# Fitting a nanobody to an Aeropyrum thioredoxin-like protein

The surface covered by this nanobody is mostly helical, with exposed hydrophobic side chains lying among arginines and glutamates. It belongs to our target, a thioredoxin-like fold domain-containing protein from Aeropyrum.

Target sequence: MVEATIYVGIDWRGRLAERVVREAAAILAREYGVPLEVSVVEIPSDSRESESRGLPVLMVDGIVVAEGRVPSIEEVVDGVFKMLEAARGVGPAGFPVFDDGVWDVVEEAIA

Starting nanobody: EVQLVESGGGLVQAGGSLRLSCVASGIISKYDPMAWYRQPPGNERDWVATIAGTITLYADSVKGRFTVSRDNAKNTLYLQMNSLEPEDTATYYCWDEKRGIWGQGTLVTVSS

Predicted structure:
Amino acid sequence: MVEATIYVGIDWRGRLAERVVREAAAILAREYGVPLEVSVVEIPSDSRESESRGLPVLMVDGIVVAEGRVPSIEEVVDGVFKMLEAARGVGPAGFPVFDDGVWDVVEEAIA
Amino acid sequence: EVQLVESGGGLVQAGGSLRLSCVASGIISKYDPMAWYRQPPGNERDWVATIAGTITLYADSVKGRFTVSRDNAKNTLYLQMNSLEPEDTATYYCWDEKRGIWGQGTLVTVSS
């Protein structure tokens, strides 16, 4: 079971990050039949403190996928498939791609 | 790479409306979080509104008066500002969260 843990402050980034991860989880379950366990860890920090602490931080199976910014839905989904590929030695055929431009950015961020 | 250019600022009377635009020079996914910030004269930049996909979030000070939206075909982010108040006077900036890029800003002045 792949787990996503997202550490969030009490600001707009934290609110958006939680919704993004949960929407990504819904897409993974609905479109791909892949369950994602989501843990949200709220840290009581305002916007400025959260920025200086590098929040939000998204981890997927202990690997940092994004920090100091809200991840995109595509980044969460691709992070999960990357971990599924690593765990099984042979990943699922074809990673999800939302748009050509998004794919290029995601590949560089993960590679 | 991607550049952001804001427009639509100007002088408006209190109670009036303006629509700000932010045009991106490169392709931005509709799922990429984009935000509006504003910097009142002599103050720090403050968050105003955010959009990612269908998710929108607003600062309490602008809820019900401002609406963020985007037109993905035009690579454009909008901020519709209604019921403007003098305290809305600021330079408004577009922000691309994924890429960490600011626009140059557009000045909004609300006179009483």
């Amino acid at each position: 079971m792949v787990e996503a843990t997202i550490y969030v402050g009490i600001d707009w980034r934290g609110r958006l990050a939680e919704r993004v991860v949960r929407e990504a989880a819904a897409i993974l379950a609905r479109e791909y039949g892949v369950p994602l366990e989501v843990s949200v860890v709220e840290i009581p920090s305002d916007s400025r403190e959260s920025e200086s602490r590098g929040l939000p931080v998204l981890m997927v199976d202990g690997i940092v996928v994004a920090e100091g910014r809200v991840p995109s839905i595509e980044e969460v989904v691709d992070g999960v498939f990357k971990m599924l590929e690593a765990a099984r030695g042979v990943g699922p055929a074809g990673f999800p791609v939302f748009d050509d431009g998004v794919w290029d950015v995601v590949e560089e961020a993960i590679a | 790479e991607v550049q952001l250019v804001e427009s639509g600022g100007g002088l408006v009377q209190a109670g009036g409306s303006l629509r700000l635009s932010c045009v991106a020079s490169g392709i931005i996914s509709k799922y990429d979080p984009m935000a509006w910030y504003r910097q009142p004269p002599g103050n720090e930049r403050d968050w105003v509104a955010t959009i990612a996909g269908t998710i929108t979030l607003y600062a309490d000070s602008v809820k019900g008066r401002f609406t963020v939206s985007r037109d993905n075909a035009k690579n454009t982010l909008y901020l519709q500002m209604n019921s403007l108040e003098p305290e809305d006077t600021a330079t408004y900036y577009c922000w691309d969260e994924k890429r960490g890029i600011w626009g140059q800003g557009t000045l909004v002045t609300v006179s009483s």

All structures and binding outcomes here are computer predictions rather than measurements. Residues are numbered sequentially along each chain, not by an antibody scheme.

At the start, binder residues Ala35, Tyr37, Trp47, Thr50 and Leu57 surround target Trp12, while binder Pro33, Ala52, Ile55 and Leu57 meet target Leu16. Binder Glu44 and Glu97 form salt bridges with target Arg48 and Arg13, respectively. Each variant changes the best binder so far, called the parent sequence.

## 1. Leu57→Ile

Against the parent sequence, the Leu57→Ile variant wins on predicted affinity. In CDR2, leucine rests against target Trp12, Arg15 and Leu16. Isoleucine, which branches closer to the backbone, keeps Trp12 and Leu16.

Elsewhere, binder Thr50 gains target Leu16, binder Ile55 gains target Val20, and binder Pro33 trades Leu16 for target Ser72, while binder Tyr37 loses its hydrogen bond to Trp12. The benefit may come from this wider repacking. The change is carried forward.

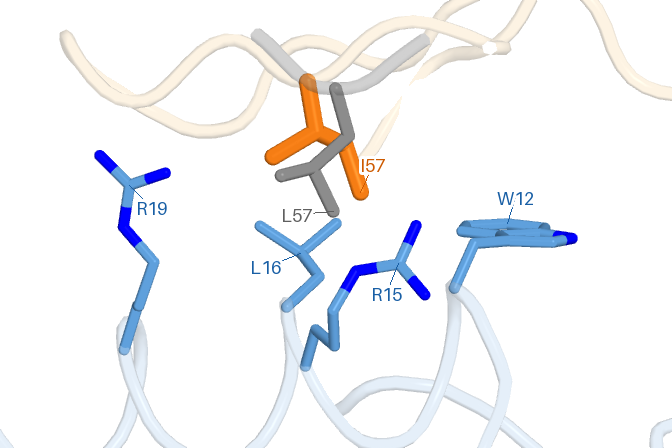
Leu57→Ile, with the old side chain in gray, the new one in orange, and target Trp12, Arg15, Leu16 and Arg19 in blue. In every panel, a dashed line is a polar contact in that particular model; some don't hold up in repeat predictions, and the text doesn't count them.

## 2. Gly53→Tyr

Gly53→Tyr is predicted to leave the nanobody binding more tightly. Glycine at this CDR2 position has no lasting contact with the target, whereas tyrosine reaches target Glu23 and Ile73. The large ring probably buries surface that was previously uncovered. Tyr53 joins Ile57 in the parent sequence.

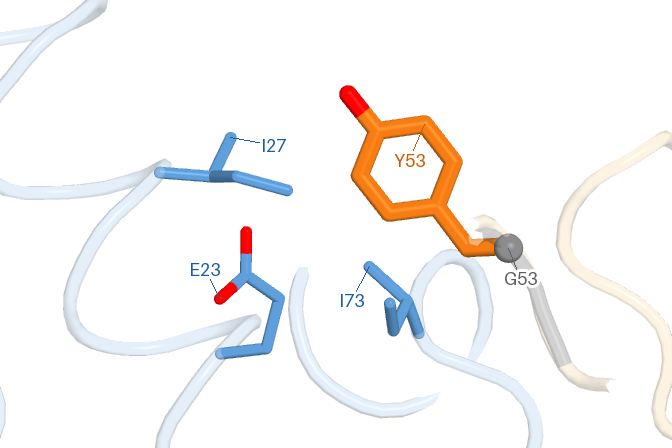
Gly53→Tyr beside target Glu23, Ile27 and Ile73.

## 3. Glu97→Asp

The binder bearing Glu97→Asp is predicted to underperform the parent sequence. At the outset, this CDR3 glutamate pairs with target Arg13, lies against Arg13, Arg69 and Val70, and hydrogen-bonds to the Val70 backbone. Aspartate keeps the salt bridge and touches target Trp12, but gives up the rest. Since the charge is the same, its shorter reach is a likely cause, although neighboring contacts also shift. Glu97 stays.

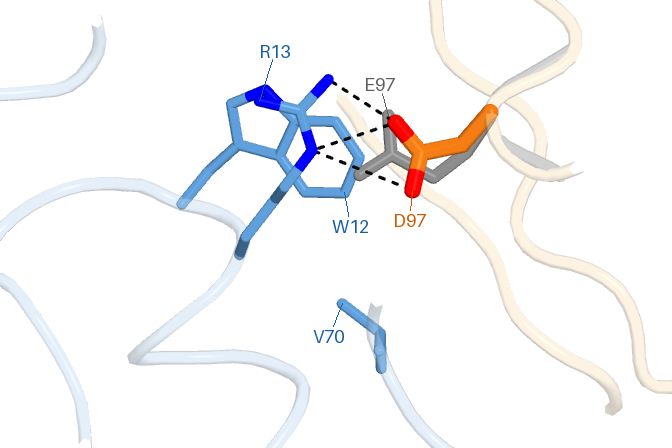
Glu97→Asp with target Trp12, Arg13 and Val70, the old binder superimposed on the new pose.

## 4. Asp32→Gly

Asp32→Gly is a large loss for predicted binding. The CDR1 aspartate sits near target Glu74, so removing it might be expected to relieve repulsion. Yet glycine only grazes target Ser72, binder Tyr31 loses its packing with target Ile73, and binder Glu97 loses its packing with target Val70. Glycine may make the loop too flexible to hold its neighbors in place. Asp32 is retained.

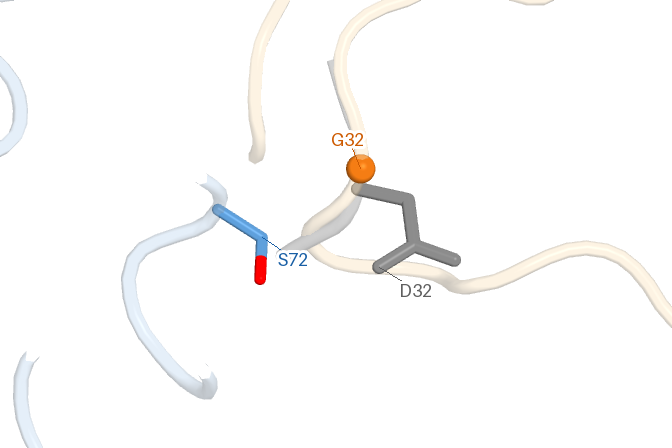
Asp32→Gly near target Ser72.

## 5. Tyr31→Lys

Against the parent sequence, the Tyr31→Lys variant comes out ahead on computed affinity. The CDR1 tyrosine lies against target Ile73 and Glu74, while lysine merely brushes target Ser72 and Glu74. Binder Pro33 moves from target Val70 and Ser72 to Trp12 and Leu16, binder Trp47 gains target Arg15, and binder Asp32 is no longer close to Glu74.

Lysine's own contacts hardly explain the gain. A positive charge may suit this acidic neighborhood, or the loop may simply settle better. Lys31 is carried forward.

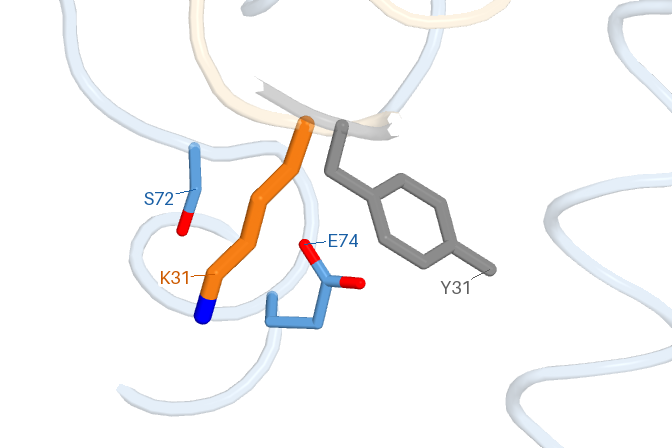
Tyr31→Lys with target Ser72 and Glu74, the old binder superimposed on the new pose.

## 6. Glu97→Val

Glu97→Val is expected to leave the nanobody binding far less tightly. In the current parent sequence, glutamate lies against target Trp12 and Arg13 and forms a salt bridge with the latter. Valine is short and uncharged, and the variant cannot be placed reliably on the target. Together with the aspartate result, this suggests that both charge and length matter. Glu97 stays.

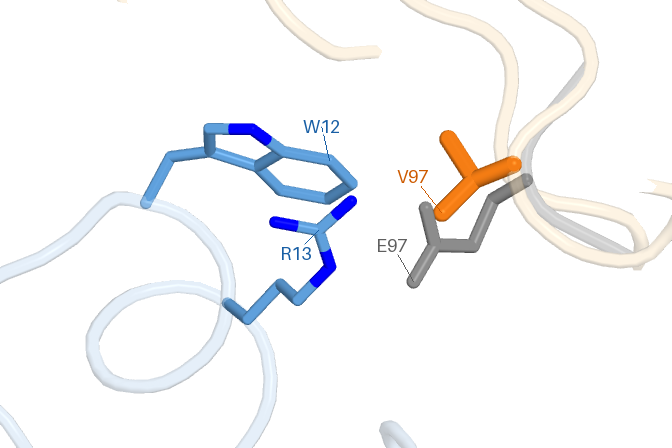
Glu97→Val with target Trp12 and Arg13, the variant superimposed on the parent's pose.

## 7. Ile55→Asp

The binder bearing Ile55→Asp falls far short of the parent sequence in predicted binding. This CDR2 isoleucine nestles against target Leu16, Arg19 and Val20; with aspartate, no dependable binding geometry emerges. Although an arginine is nearby, the site probably rewards nonpolar packing, and burying a carboxylate means stripping away its water. The change is dropped.

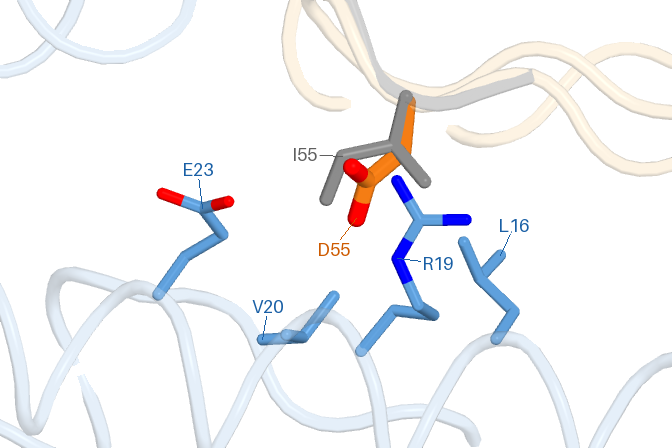
Ile55→Asp with target Leu16, Arg19, Val20 and Glu23, the variant superimposed on the parent's pose.

## 8. Ile55→Met

Ile55→Met is a large loss for modelled binding. Methionine is hydrophobic too, yet the fit against target Leu16, Arg19 and Val20 gives way to an uncertain complex. Its long, flexible chain may be a poor substitute for compact, beta-branched isoleucine. Ile55 remains.

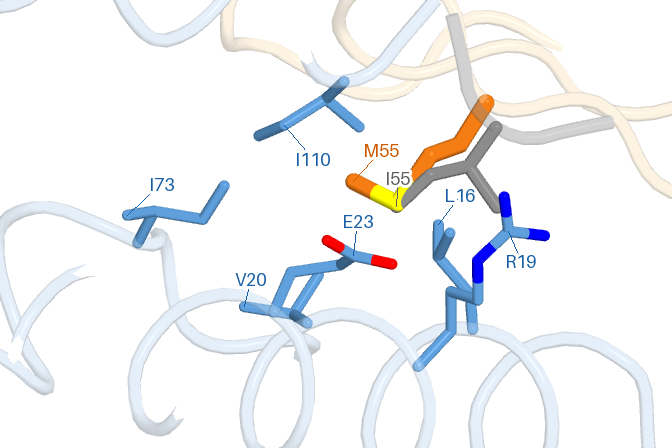
Ile55→Met among target residues including Leu16, Arg19, Val20 and Ile73.

## 9. Thr50→Ile

Against the parent sequence, the Thr50→Ile variant loses heavily on predicted affinity. Threonine in CDR2 sits against target Trp12. Isoleucine replaces its hydroxyl with a bulkier ethyl group, which might crowd the indole ring, but there is no trustworthy pose to confirm this. Thr50 is kept.

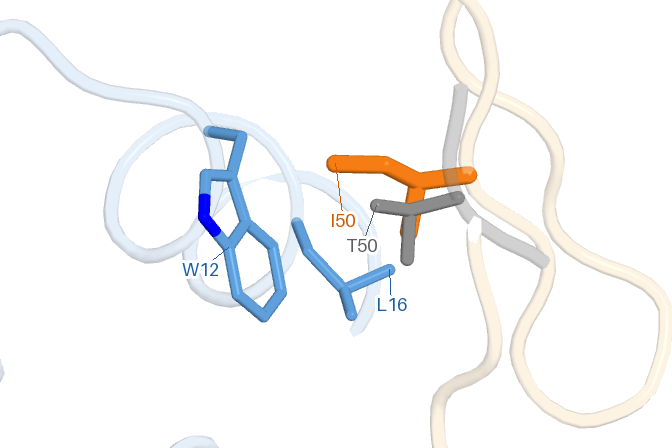
Thr50→Ile beside target Trp12 and Leu16.

## 10. Ile55→Leu

Ile55→Leu is predicted to make binding much weaker. The binder shifts, and its residue 55 leaves target Leu16, Arg19 and Val20 for target Tyr7, Val57 and Met59. Leucine and isoleucine are isomers, so the original site appears sensitive to where the side chain branches. The parent sequence is unchanged.

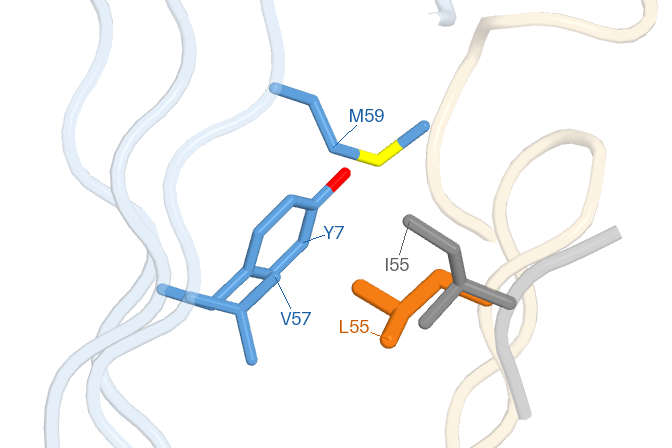
Ile55→Leu with target Tyr7, Val57 and Met59, the old binder superimposed on the new pose.

## 11. Tyr53→Asp

The binder bearing Tyr53→Asp is computed to underperform the parent sequence. Tyrosine now rests on target Ile73 and Ile110 and hydrogen-bonds to the Ile73 backbone. Aspartate scarcely reaches Ile73, and a short, charged group seems ill suited to these nonpolar neighbors. Tyr53 stays.

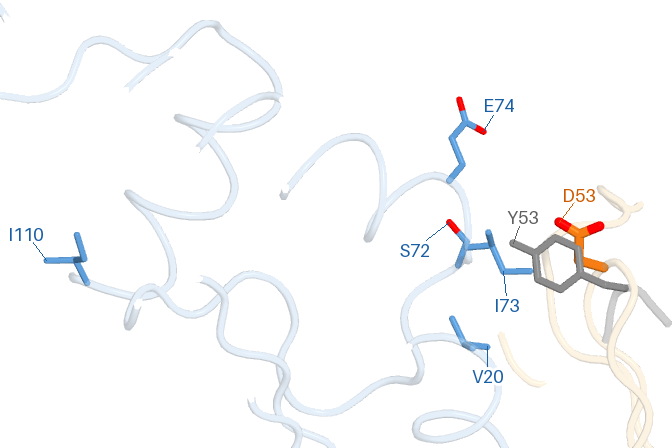
Tyr53→Asp with target Val20, Ser72, Ile73, Glu74 and Ile110.

## 12. Tyr53→Gly

Tyr53→Gly is a large predicted loss for binding. Restoring the original glycine removes the hydrogen bond and the packing against target Ile73 and Ile110, with no stable contact in their place. This supports the idea that the tyrosine side chain itself contributes, and it is retained.

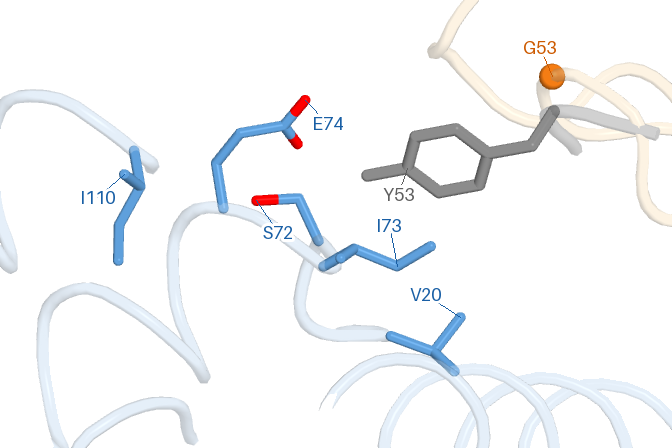
Tyr53→Gly with target Val20, Ser72, Ile73, Glu74 and Ile110.

## 13. Ala52→Thr

Against the parent sequence, the Ala52→Thr variant loses by a wide margin on expected affinity. The methyl group of this CDR2 alanine touches target Leu16, whereas the threonine variant finds no convincing placement. There may be too little room for a branched, partly polar side chain. Ala52 remains.

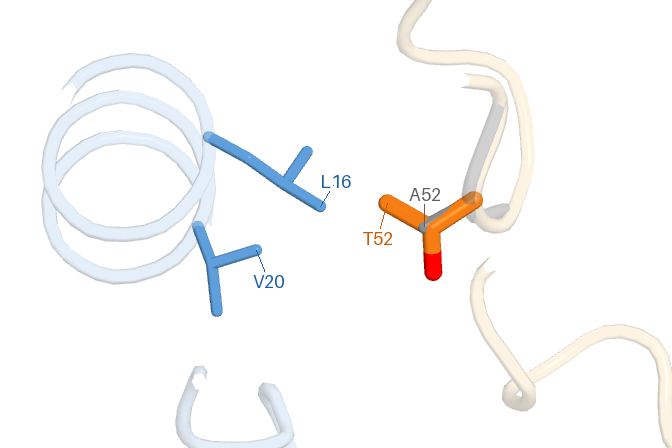
Ala52→Thr with target Leu16 and Val20, the variant superimposed on the parent's pose.

## 14. Ile55→Trp

Ile55→Trp is expected to leave the nanobody holding the target far less tightly. The binder adopts a different pose, with tryptophan on target Tyr7, Val57 and Met59 instead of Leu16, Arg19 and Val20. The indole probably cannot match a site that seems to select for isoleucine's shape. The change is discarded.

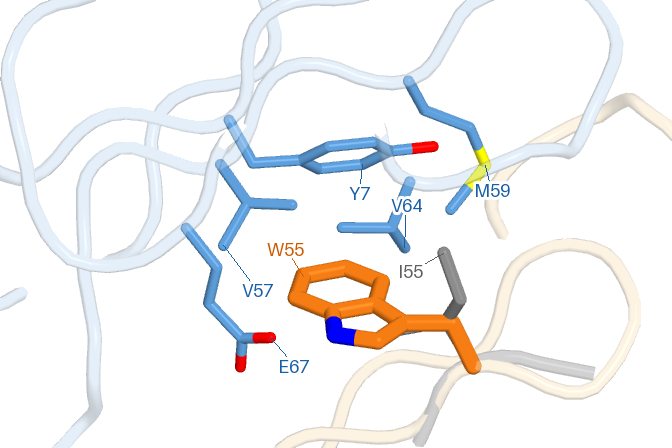
Ile55→Trp with target Tyr7, Val57, Met59, Val64 and Glu67, the old binder superimposed on the new pose.

## 15. Pro33→Phe

The binder bearing Pro33→Phe trails the parent sequence in predicted binding. The CDR1 proline contacts target Trp12 and Leu16. Phenylalanine keeps Leu16 but exchanges Trp12 for target Val70, and binder Lys31 settles against target Glu74. These new contacts apparently do not make up for proline's compact fit or its restraint of the backbone. Pro33 is kept.

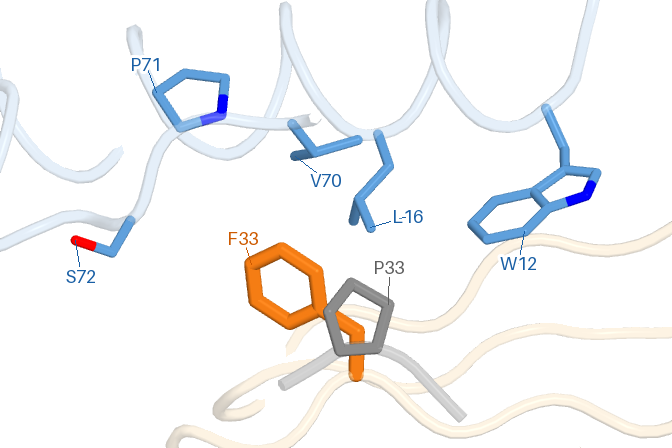
Pro33→Phe with target Trp12, Leu16, Val70, Pro71 and Ser72.

## 16. Pro33→Trp

Pro33→Trp is a large loss for computed binding. Where proline fits against target Trp12 and Leu16, tryptophan yields no reliable complex. It is bigger than phenylalanine and fares worse, which suggests that space is limited here. Pro33 again stays.

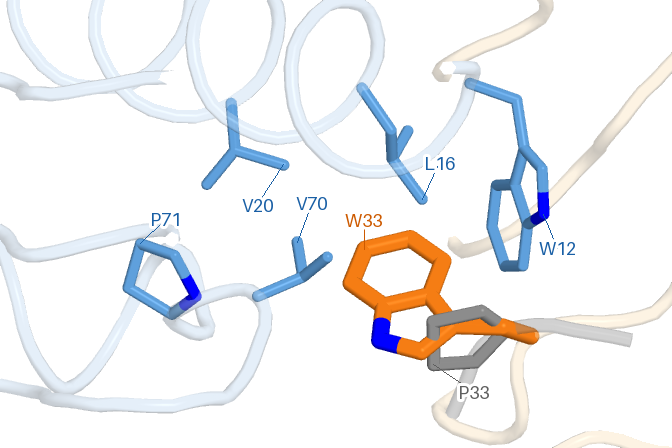
Pro33→Trp with target Trp12, Leu16, Val20, Val70 and Pro71.

## 17. Ile57→Thr

Against the parent sequence, the Ile57→Thr variant loses badly on predicted affinity. Binder Ile57 now covers target Trp12, Arg15 and Leu16; with threonine, the binder's placement becomes uncertain. Threonine keeps the beta branch but is smaller and more polar, so it probably offers too little hydrophobic surface. Ile57 is retained.

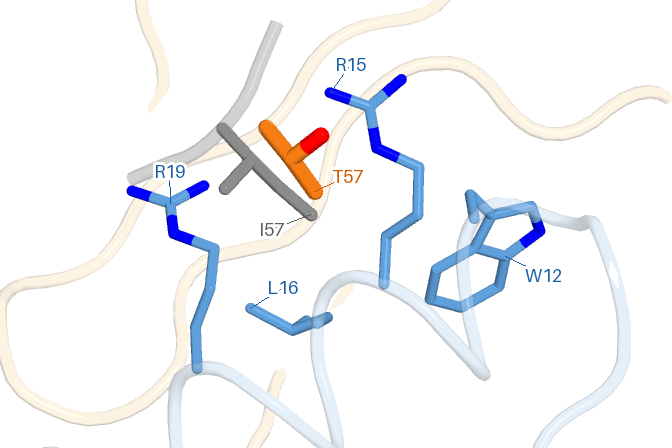
Ile57→Thr beside target Trp12, Arg15, Leu16 and Arg19.

## 18. Ile57→Tyr

Ile57→Tyr is predicted to leave binding much looser. No credible pose replaces isoleucine's fit against target Trp12, Arg15 and Leu16. Given that leucine is workable and threonine is not, the position seems to prefer a medium-sized aliphatic side chain to a long, flat aromatic one. The change is not adopted.

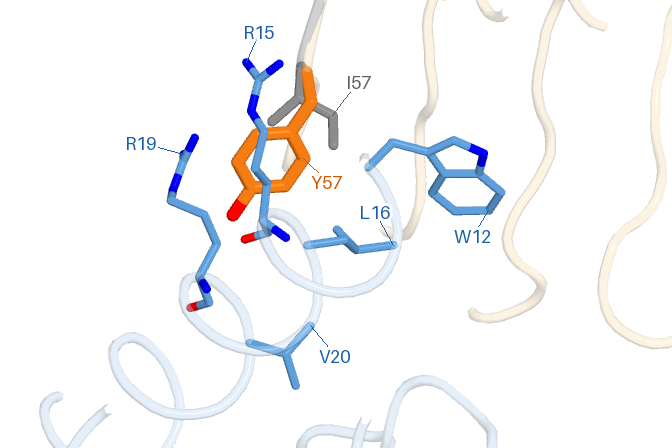
Ile57→Tyr with target Trp12, Arg15, Leu16, Arg19 and Val20, the variant superimposed on the parent's pose.

## What this target wants from a binder

The best design overall carries Tyr31→Lys + Gly53→Tyr + Leu57→Ile. It is predicted to bind far better than the starting nanobody, and its interface is modelled with confidence.

Final sequence: EVQLVESGGGLVQAGGSLRLSCVASGIISKKDPMAWYRQPPGNERDWVATIAYTITIYADSVKGRFTVSRDNAKNTLYLQMNSLEPEDTATYYCWDEKRGIWGQGTLVTVSS

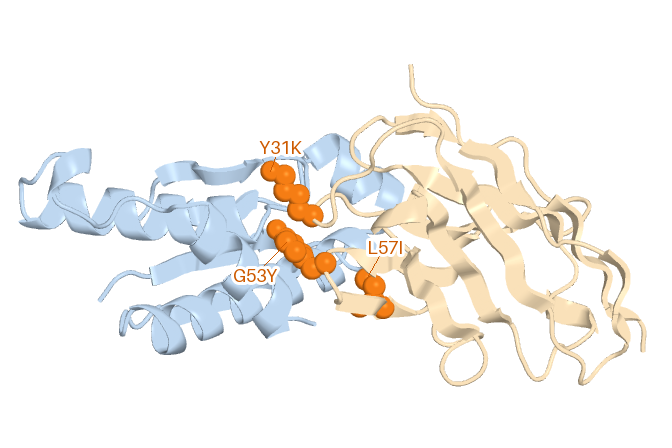
The whole final complex, with the target in pale blue, the binder in pale orange, and side chains that differ from the start as orange spheres.

The predictions favor a closely fitted, largely nonpolar surface over target Trp12, Leu16 and Val20. On the binder, that means compact Pro33, Thr50 and Ala52, with isoleucine at both 55 and 57. Framework Tyr37 and Trp47 also engage Trp12, though neither is varied here.

Around this core, they favor binder Tyr53 reaching target Ile73 and Ile110, and binder Glu97 supplying both length and negative charge beside target Arg13. In CDR1, lysine is preferred to tyrosine at 31, and aspartate to glycine at 32, perhaps through their effects on the loop. The final model also has salt bridges from binder Lys30 to target Glu107 and from binder Glu44 to target Arg48, whose importance is untested.

The predictions argue against adding bulk at binder positions 33, 50 and 52, shortening the side chains at 53 and 97, and placing polar or aromatic residues at 55 and 57. At 55 even leucine and methionine are strongly disfavored, which suggests that a side chain there must match the target in shape as well as in hydrophobicity.